Student: How does a binder grip a site that mixes exposed hydrophobic side chains with acidic and basic ones? The target is a carrier domain-containing protein, possibly just one domain of it: MPFQPEEVRETVLGIIQQLAPEPERFDSAKDLNLVNDLGFHSLALLELAFAIEDDFDLPPIDEETGRGIQTTEQVLEYVLGQLAEQDELVSP

The starting nanobody is: QLQLVESGGGLVQAGGSMRLSCAASRNDGILSMGWHRQAPGKQRELVAKIWFSRLKYADSVKGRFTISRDNTKNTVYLQMNSLKVEDTAVYYCAAFDLATNEDYWGQGTQVTVSS

Predicted starting complex, target first:
Amino acid sequence: MPFQPEEVRETVLGIIQQLAPEPERFDSAKDLNLVNDLGFHSLALLELAFAIEDDFDLPPIDEETGRGIQTTEQVLEYVLGQLAEQDELVSP
Amino acid sequence: QLQLVESGGGLVQAGGSMRLSCAASRNDGILSMGWHRQAPGKQRELVAKIWFSRLKYADSVKGRFTISRDNTKNTVYLQMNSLKVEDTAVYYCAAFDLATNEDYWGQGTQVTVSS
């Protein structure tokens, strides 16, 4: 069953909020840096990647793509792009 | 700034074993760590890497080399078994830091395998 884009946004941001080591700065209306704003260290980033991949049934992210993902909105853009590529995202 | 310090290199006879270590000055935001090597007259090549919990090895070292990471010590190890003269090179530790979006390199450690 395809995902709605707003459903994807809510789920992605919820996972980030739940896993953030420093969640006090979390604000779903802002594009926040995972490391600098939310305190993600190496283990927390791994847990985030697993949670996202498991929740959306995505393949493991490759290093080249992962190197370009630094912020909350970039995580969302990645997931949306993957779901659209797999024809699992409802088009507007 | 991320600093990487290698240790453990030296001279070893073919068929022998050696373990390299690389300590990073911090662990926040480090997504991958690994080892590259450069033999005289050749380009630097990947030997082994850990990306998250996933391992990658050069074909020439599969079954002989093992990479592992201790996140509590910000350290990556390369266990090298069944060493061959062709493994002779300067071995460099490398890490990718998401916080700076840059690759960092150690100064390198010489591994020499004698016949």
């Amino acid at each position: 069953m395809p995902f709605q884009p707003e459903e994807v946004r809510e789920t992605v941001l919820g996972i980030i909020q739940q896993l953030a080591p420093e969640p006090e700065r979390f604000d779903s209306a802002k594009d926040l840096n995972l490391v600098n704003d939310l305190g993600f260290h190496s283990l927390a980033l791994l847990e985030l990647a697993f949670a996202i991949e498991d929740d959306f049934d995505l393949p493991p992210i490759d290093e080249e793509t992962g190197r370009g993902i630094q912020t909350t909105e970039q995580v969302l853009e990645y997931v949306l792009g993957q779901l659209a590529e797999q024809d699992e995202l409802v088009s507007p | 700034q991320l600093q990487l310090v290698e240790s453990g290199g030296g001279l070893v006879q073919a068929g022998g074993s050696m373990r390299l270590s690389c300590a990073a000055s911090r662990n926040d935001g480090i997504l991958s760590m690994g080892w590259h090597r450069q033999a005289p007259g050749k380009q630097r090549e990947l030997v082994a890497k850990i990306w998250f919990s996933r391992l990658k090895y050069a074909d020439s070292v599969k079954g002989r080399f093992t990479i592992s990471r201790d996140n509590t010590k910000n350290t990556v190890y390369l266990q090298m078994n069944s060493l061959k003269v062709e493994d002779t090179a300067v071995y460099y530790c490398a890490a990718f830091d998401l916080a700076t979006n840059e690759d960092y390199w150690g100064q390198g450690t010489q591994v020499t395998v004698s016949s």

Tutor: It has to cover the greasy parts without leaving buried polar groups unpartnered. However reasonable they look, all structures and outcomes here are computed, not measured.

Student: The first mutant carries F52M, S53Y and F96W. In CDR2, numbering sequentially along each chain, F52 touches target L45, L46, A49 and I61, while S53 grazes target F50. In CDR3, F96 lies against target R67.

Tutor: It is a better predicted binder and becomes the template for further edits. M52 touches target L46, Y53 covers target L46 and F50, and W96 stays on target R67. Covering F50 may help, but no single edit can take credit.

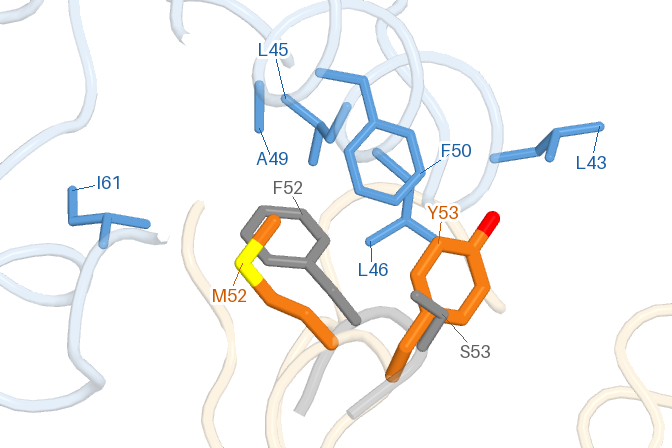
F52M and S53Y near target L46 and F50, with old side chains gray, new ones orange and target residues blue. Dashes in these pictures mark polar contacts in a single prediction; the text counts only contacts that most of the models share.

Student: What about S32N, W51F and A99H? S32 hydrogen-bonds to target E63, and A99 touches target V35. W51 bonds to the target's I61 backbone and rests on its D62, E63 and G66.

Tutor: Together they are predicted to be very harmful. No reliable pose emerges, though phenylalanine's lack of a side-chain hydrogen-bond donor may contribute.

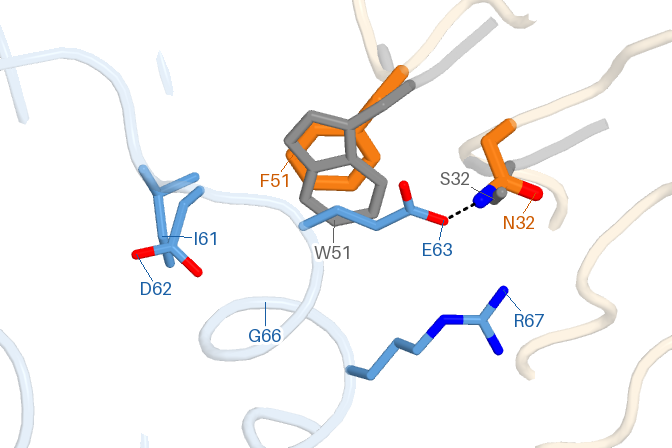
W51F and S32N near target I61 and E63.

Student: And G29L, in CDR1? The glycine only brushes target V35, F40, H41, S42 and L45.

Tutor: This is computed to be highly favorable and joins the template. L29 nestles against target V35 and H41, and the backbones of binder D28 and L29 bond to target S42, replacing binder N27's bond. Leucine probably fills empty space and steadies the loop.

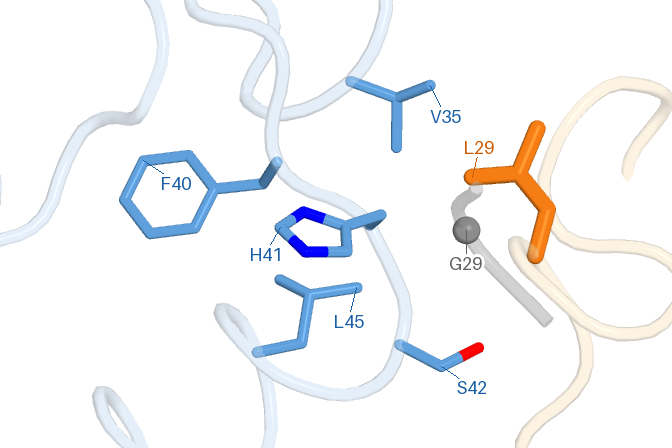
G29L beside target V35, H41 and S42.

Student: What does S32I do, given the serine's bond to target E63?

Tutor: It makes a far poorer predicted binder. I32 presses against target E63 and R67, probably crowding charges that it cannot hydrogen-bond to.

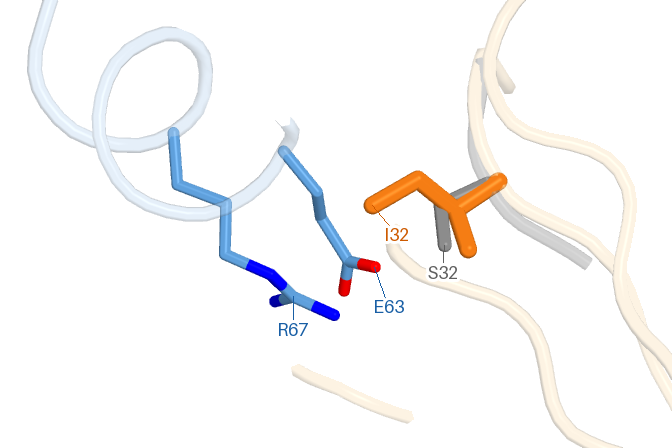
S32I with target E63 and R67.

Student: Take K49N, R54M and L98M. K49 forms a salt bridge with target E63, R54 contacts target P60 and the I61 backbone, and L98 touches target L45.

Tutor: The set is predicted to be harmless but no real gain, so the template stays. N49 hydrogen-bonds to target E63, M54 keeps target P60, and M98 reaches target V35 and L45. Relieving lysine's repulsion with target R67 may offset the lost bridge.

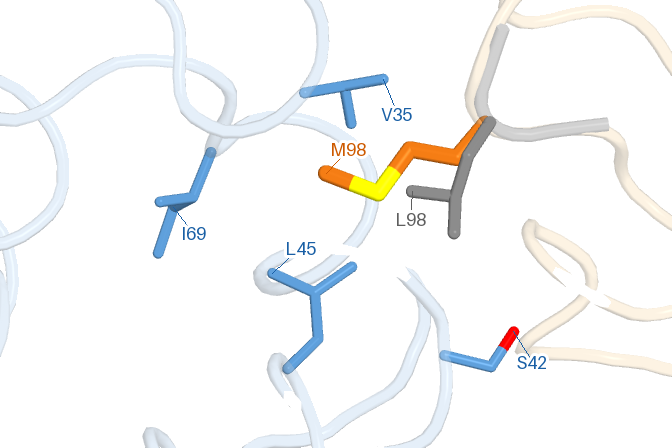
L98M near target V35 and L45.

Student: And M33V with Y53V? M33 has no lasting target contact, and Y53 now leans on target F50.

Tutor: The pair is predicted to be helpful and is carried forward. V53 touches target L46 and F50, while V33 stays off the interface. Compact valine may suit that patch, though V33 could act indirectly.

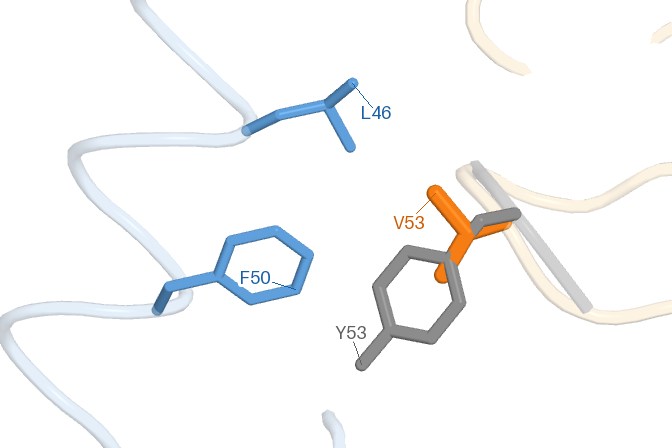
Y53V with target L46 and F50.

Student: How about L31R and W96V? L31 sits against target S42, L45 and L46, and W96 against target R67.

Tutor: That mutant is far inferior by the score. R31 and V96 both touch target R67, and binder L29 loses its contacts. Arginine seems to abandon the hydrophobic patch, unsettling CDR1.

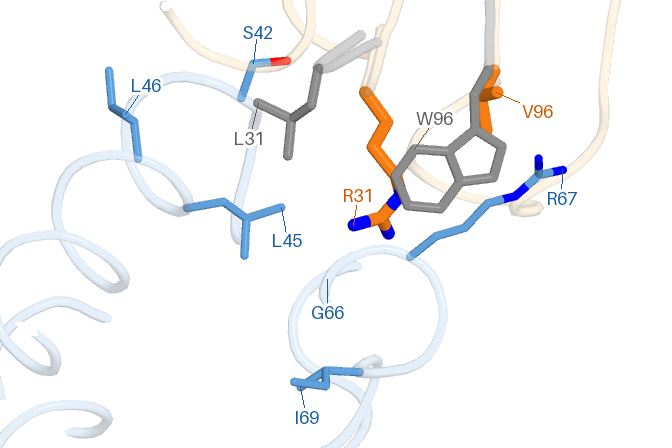
L31R and W96V near target L45, L46 and R67.

Student: What of W51L alone, replacing the ring that bonds to the target's I61 backbone?

Tutor: It is computed to be strongly unfavorable, with no trustworthy placement. Leucine offers neither the indole NH nor the broad face, and both may matter.

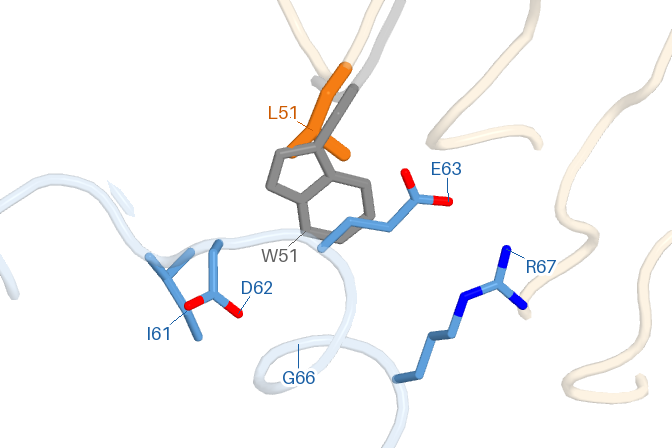
W51L near target I61, D62, E63 and G66.

Student: And W96K, where tryptophan lies on target R67?

Tutor: The result is a much poorer predicted binder. Its pose is uncertain, but lysine would plausibly repel an arginine that an aromatic ring can stack against.

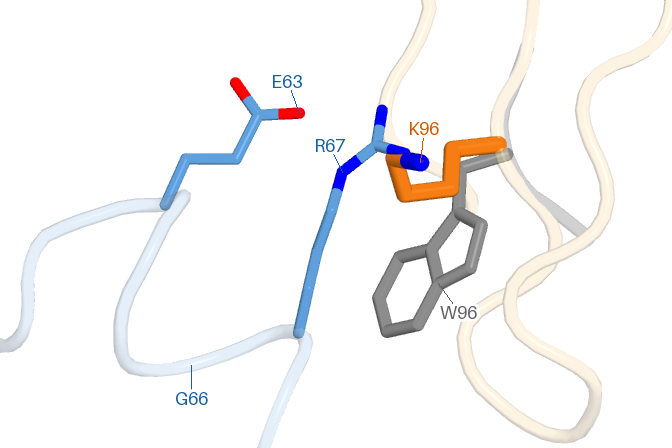
W96K laid onto the template's pose near target R67.

Student: Consider D28G, L31D and W96I. D28's backbone bonds to target S42, L31 covers target L45 and L46, and W96 meets target R67.

Tutor: These are predicted to be very harmful, and the complex settles into no clear pose. Placing aspartate against leucines is one likely cost.

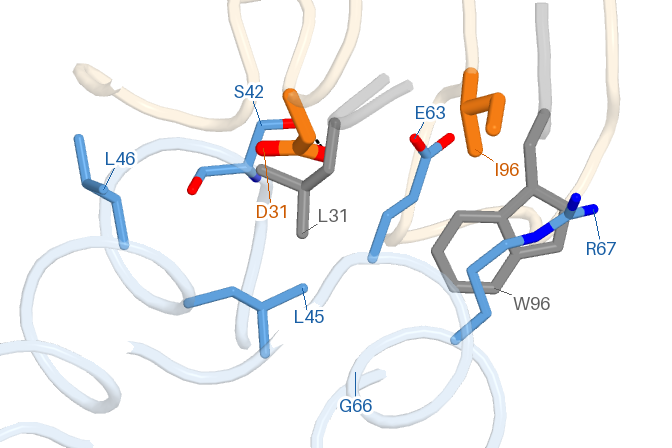
L31D and W96I near target L45, L46 and R67.

Student: What about I30M and K49P? I30's backbone bonds to target S42, and K49 pairs with target E63.

Tutor: By the score, this is greatly inferior. The contacts are unreliable, but proline cannot form the salt bridge and may distort the binder's strand.

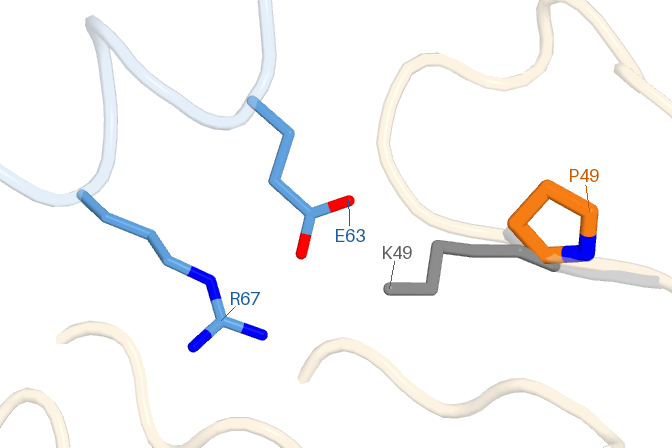
K49P laid onto the template's pose near target E63 and R67.

Student: And D28G, L31H and S32E? D28 and L31 meet target S42, L31 also the neighboring leucines, and S32 target E63.

Tutor: The combination is computed to be highly unfavorable. No dependable pose results, though glutamate beside target E63 suggests repulsion.

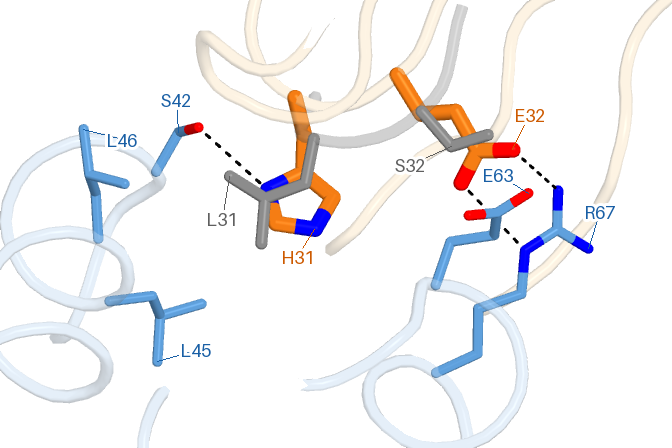
L31H and S32E near target L45, L46 and E63.

Student: Take L29G, M52L and L55I. L29 touches target V35 and H41, M52 touches target L46, and L55 has no steady partner.

Tutor: It is a far poorer predicted binder. L52 keeps target L46 and I55 stays uninvolved, but G29 loses the packing and binder D28 releases target S42. Undoing G29L probably explains much of this.

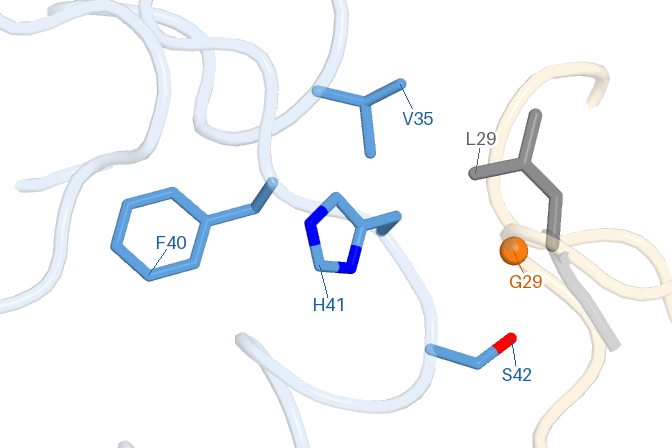
L29G beside target V35, H41 and S42.

Student: How do S32D, V53P and L98G fare? S32 bonds to target E63, V53 covers target L46 and F50, and L98 meets target L45.

Tutor: They are predicted to be severely harmful, leaving the binding mode unresolved. Acid facing acid and lost hydrophobic cover are both plausible causes.

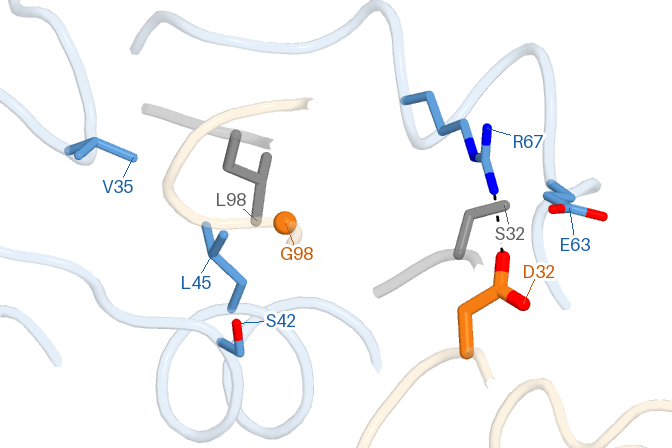
S32D and L98G near target E63 and L45.

Student: M52F and W96F restore the starting residues, where M52 touches target L46 and W96 target R67. What happens?

Tutor: The mutant is inferior by the score. F52 regains target L45, A49 and I61, and F96 keeps target R67, but binder D28 loses target S42 and binder L31 loses target L46. The ring at 52 may crowd CDR1, or the smaller ring at 96 may stack less well.

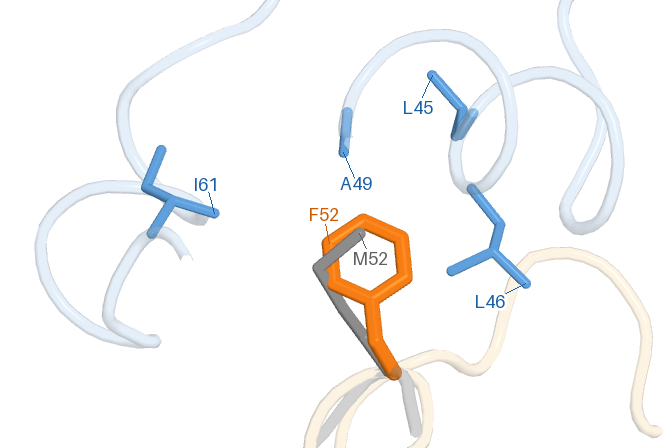
M52F among target L45, L46, A49 and I61.

Student: What about S32Y, W96M and N101H? S32 bonds to target E63, W96 rests on target R67, and N101 only skims target R67 and Q70.

Tutor: They give a much poorer predicted binder, with no convincing pose. Tyrosine may be too bulky for the serine's place, and methionine has no ring to lay against the arginine, but the effects cannot be separated.

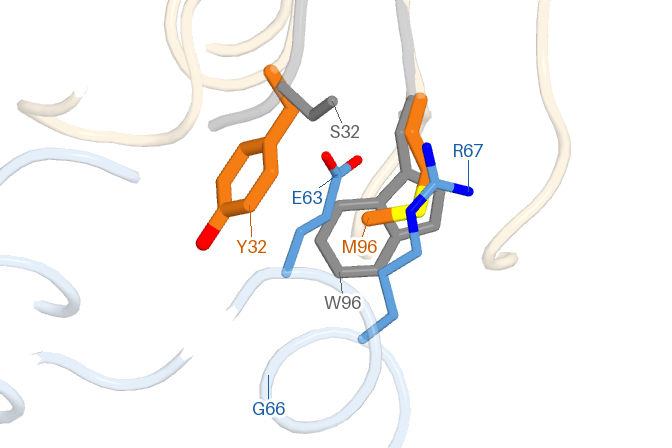
S32Y and W96M laid onto the template's pose near target E63, G66 and R67.

Student: And L29R with M52N? L29 lies against target V35 and H41, and M52 against target L46.

Tutor: That is computed to be very unfavorable. R29 merely grazes target S42, N52 still meets target L46, and binder I30 loses its backbone bond to target S42. Polar side chains probably suit these surfaces poorly.

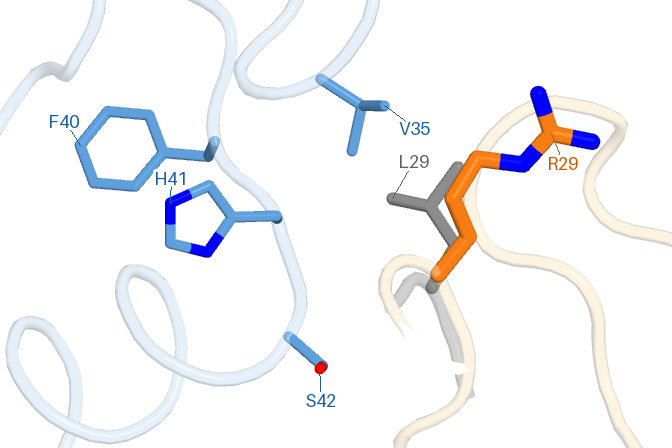
L29R near target V35, H41 and S42.

Student: Consider L29W, R54F and N101Q. L29 covers target V35 and H41, R54 rests on target P60, and N101 hardly reaches target R67 and Q70.

Tutor: The set is predicted to be harmful. W29 keeps the leucine's partners and adds a hydrogen bond to the target's F40 backbone, F54 stays on target P60, and Q101 bonds to target Q70. These contacts do not explain the decline.

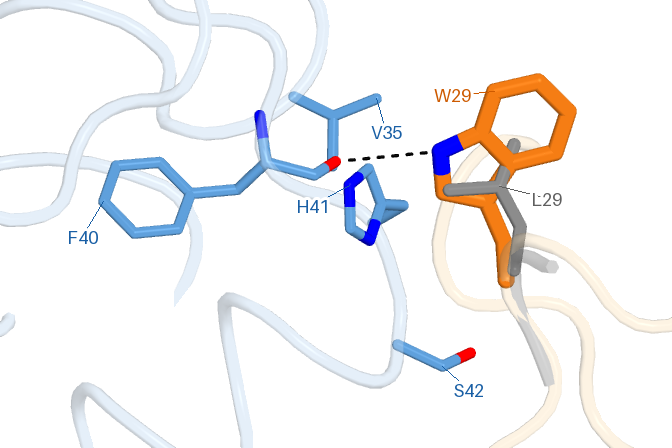
L29W beside target V35, F40, H41 and S42.

Student: What does L31N do alone, where leucine touches target S42, L45 and L46?

Tutor: By the score it is far inferior. N31 bonds to the target's S42 backbone but leaves both target leucines, and binder L29 loses target V35 and H41. A hydrogen bond apparently cannot replace the hydrophobic packing that holds CDR1 in place.

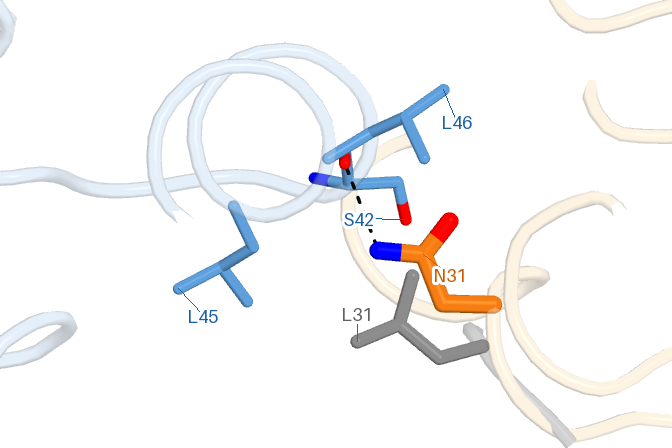
L31N near target S42, L45 and L46.

Student: Which design is best overall?

Tutor: The template carrying G29L, M33V, F52M, S53V and F96W. It is a far better predicted binder than the start, with a confidently modelled interface: QLQLVESGGGLVQAGGSMRLSCAASRNDLILSVGWHRQAPGKQRELVAKIWMVRLKYADSVKGRFTISRDNTKNTVYLQMNSLKVEDTAVYYCAAWDLATNEDYWGQGTQVTVSS

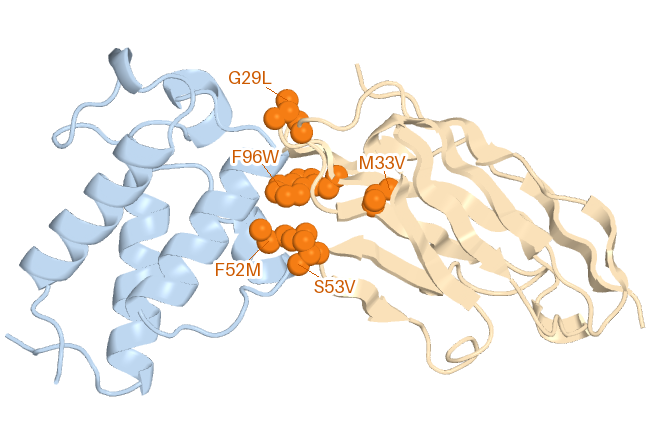
The whole final complex, with the target pale blue, the binder pale orange and the side chains that differ from the start as orange spheres.

Student: So what does this target want from a binder?

Tutor: The predictions favor leucines at binder positions 29 and 31, covering target V35, H41, L45 and L46 while the CDR1 backbone bonds to target S42. Binder M52, V53 and L98 extend that cover over target L45, L46 and F50, though none is tested alone. They also favor two tryptophans: W51 bonding to the target's I61 backbone, and W96 lying against target R67. Target E63 is best met by a small hydrogen-bond donor, serine, at binder position 32, with a polar partner such as lysine at 49.

They disfavor glycine or arginine at 29, polar or charged residues at 31, bulky or acidic ones at 32, a smaller side chain at 51, and positive charge at 96. Extra contacts alone do not ensure a better predicted binder, especially when they come at the cost of CDR1's hold around target S42.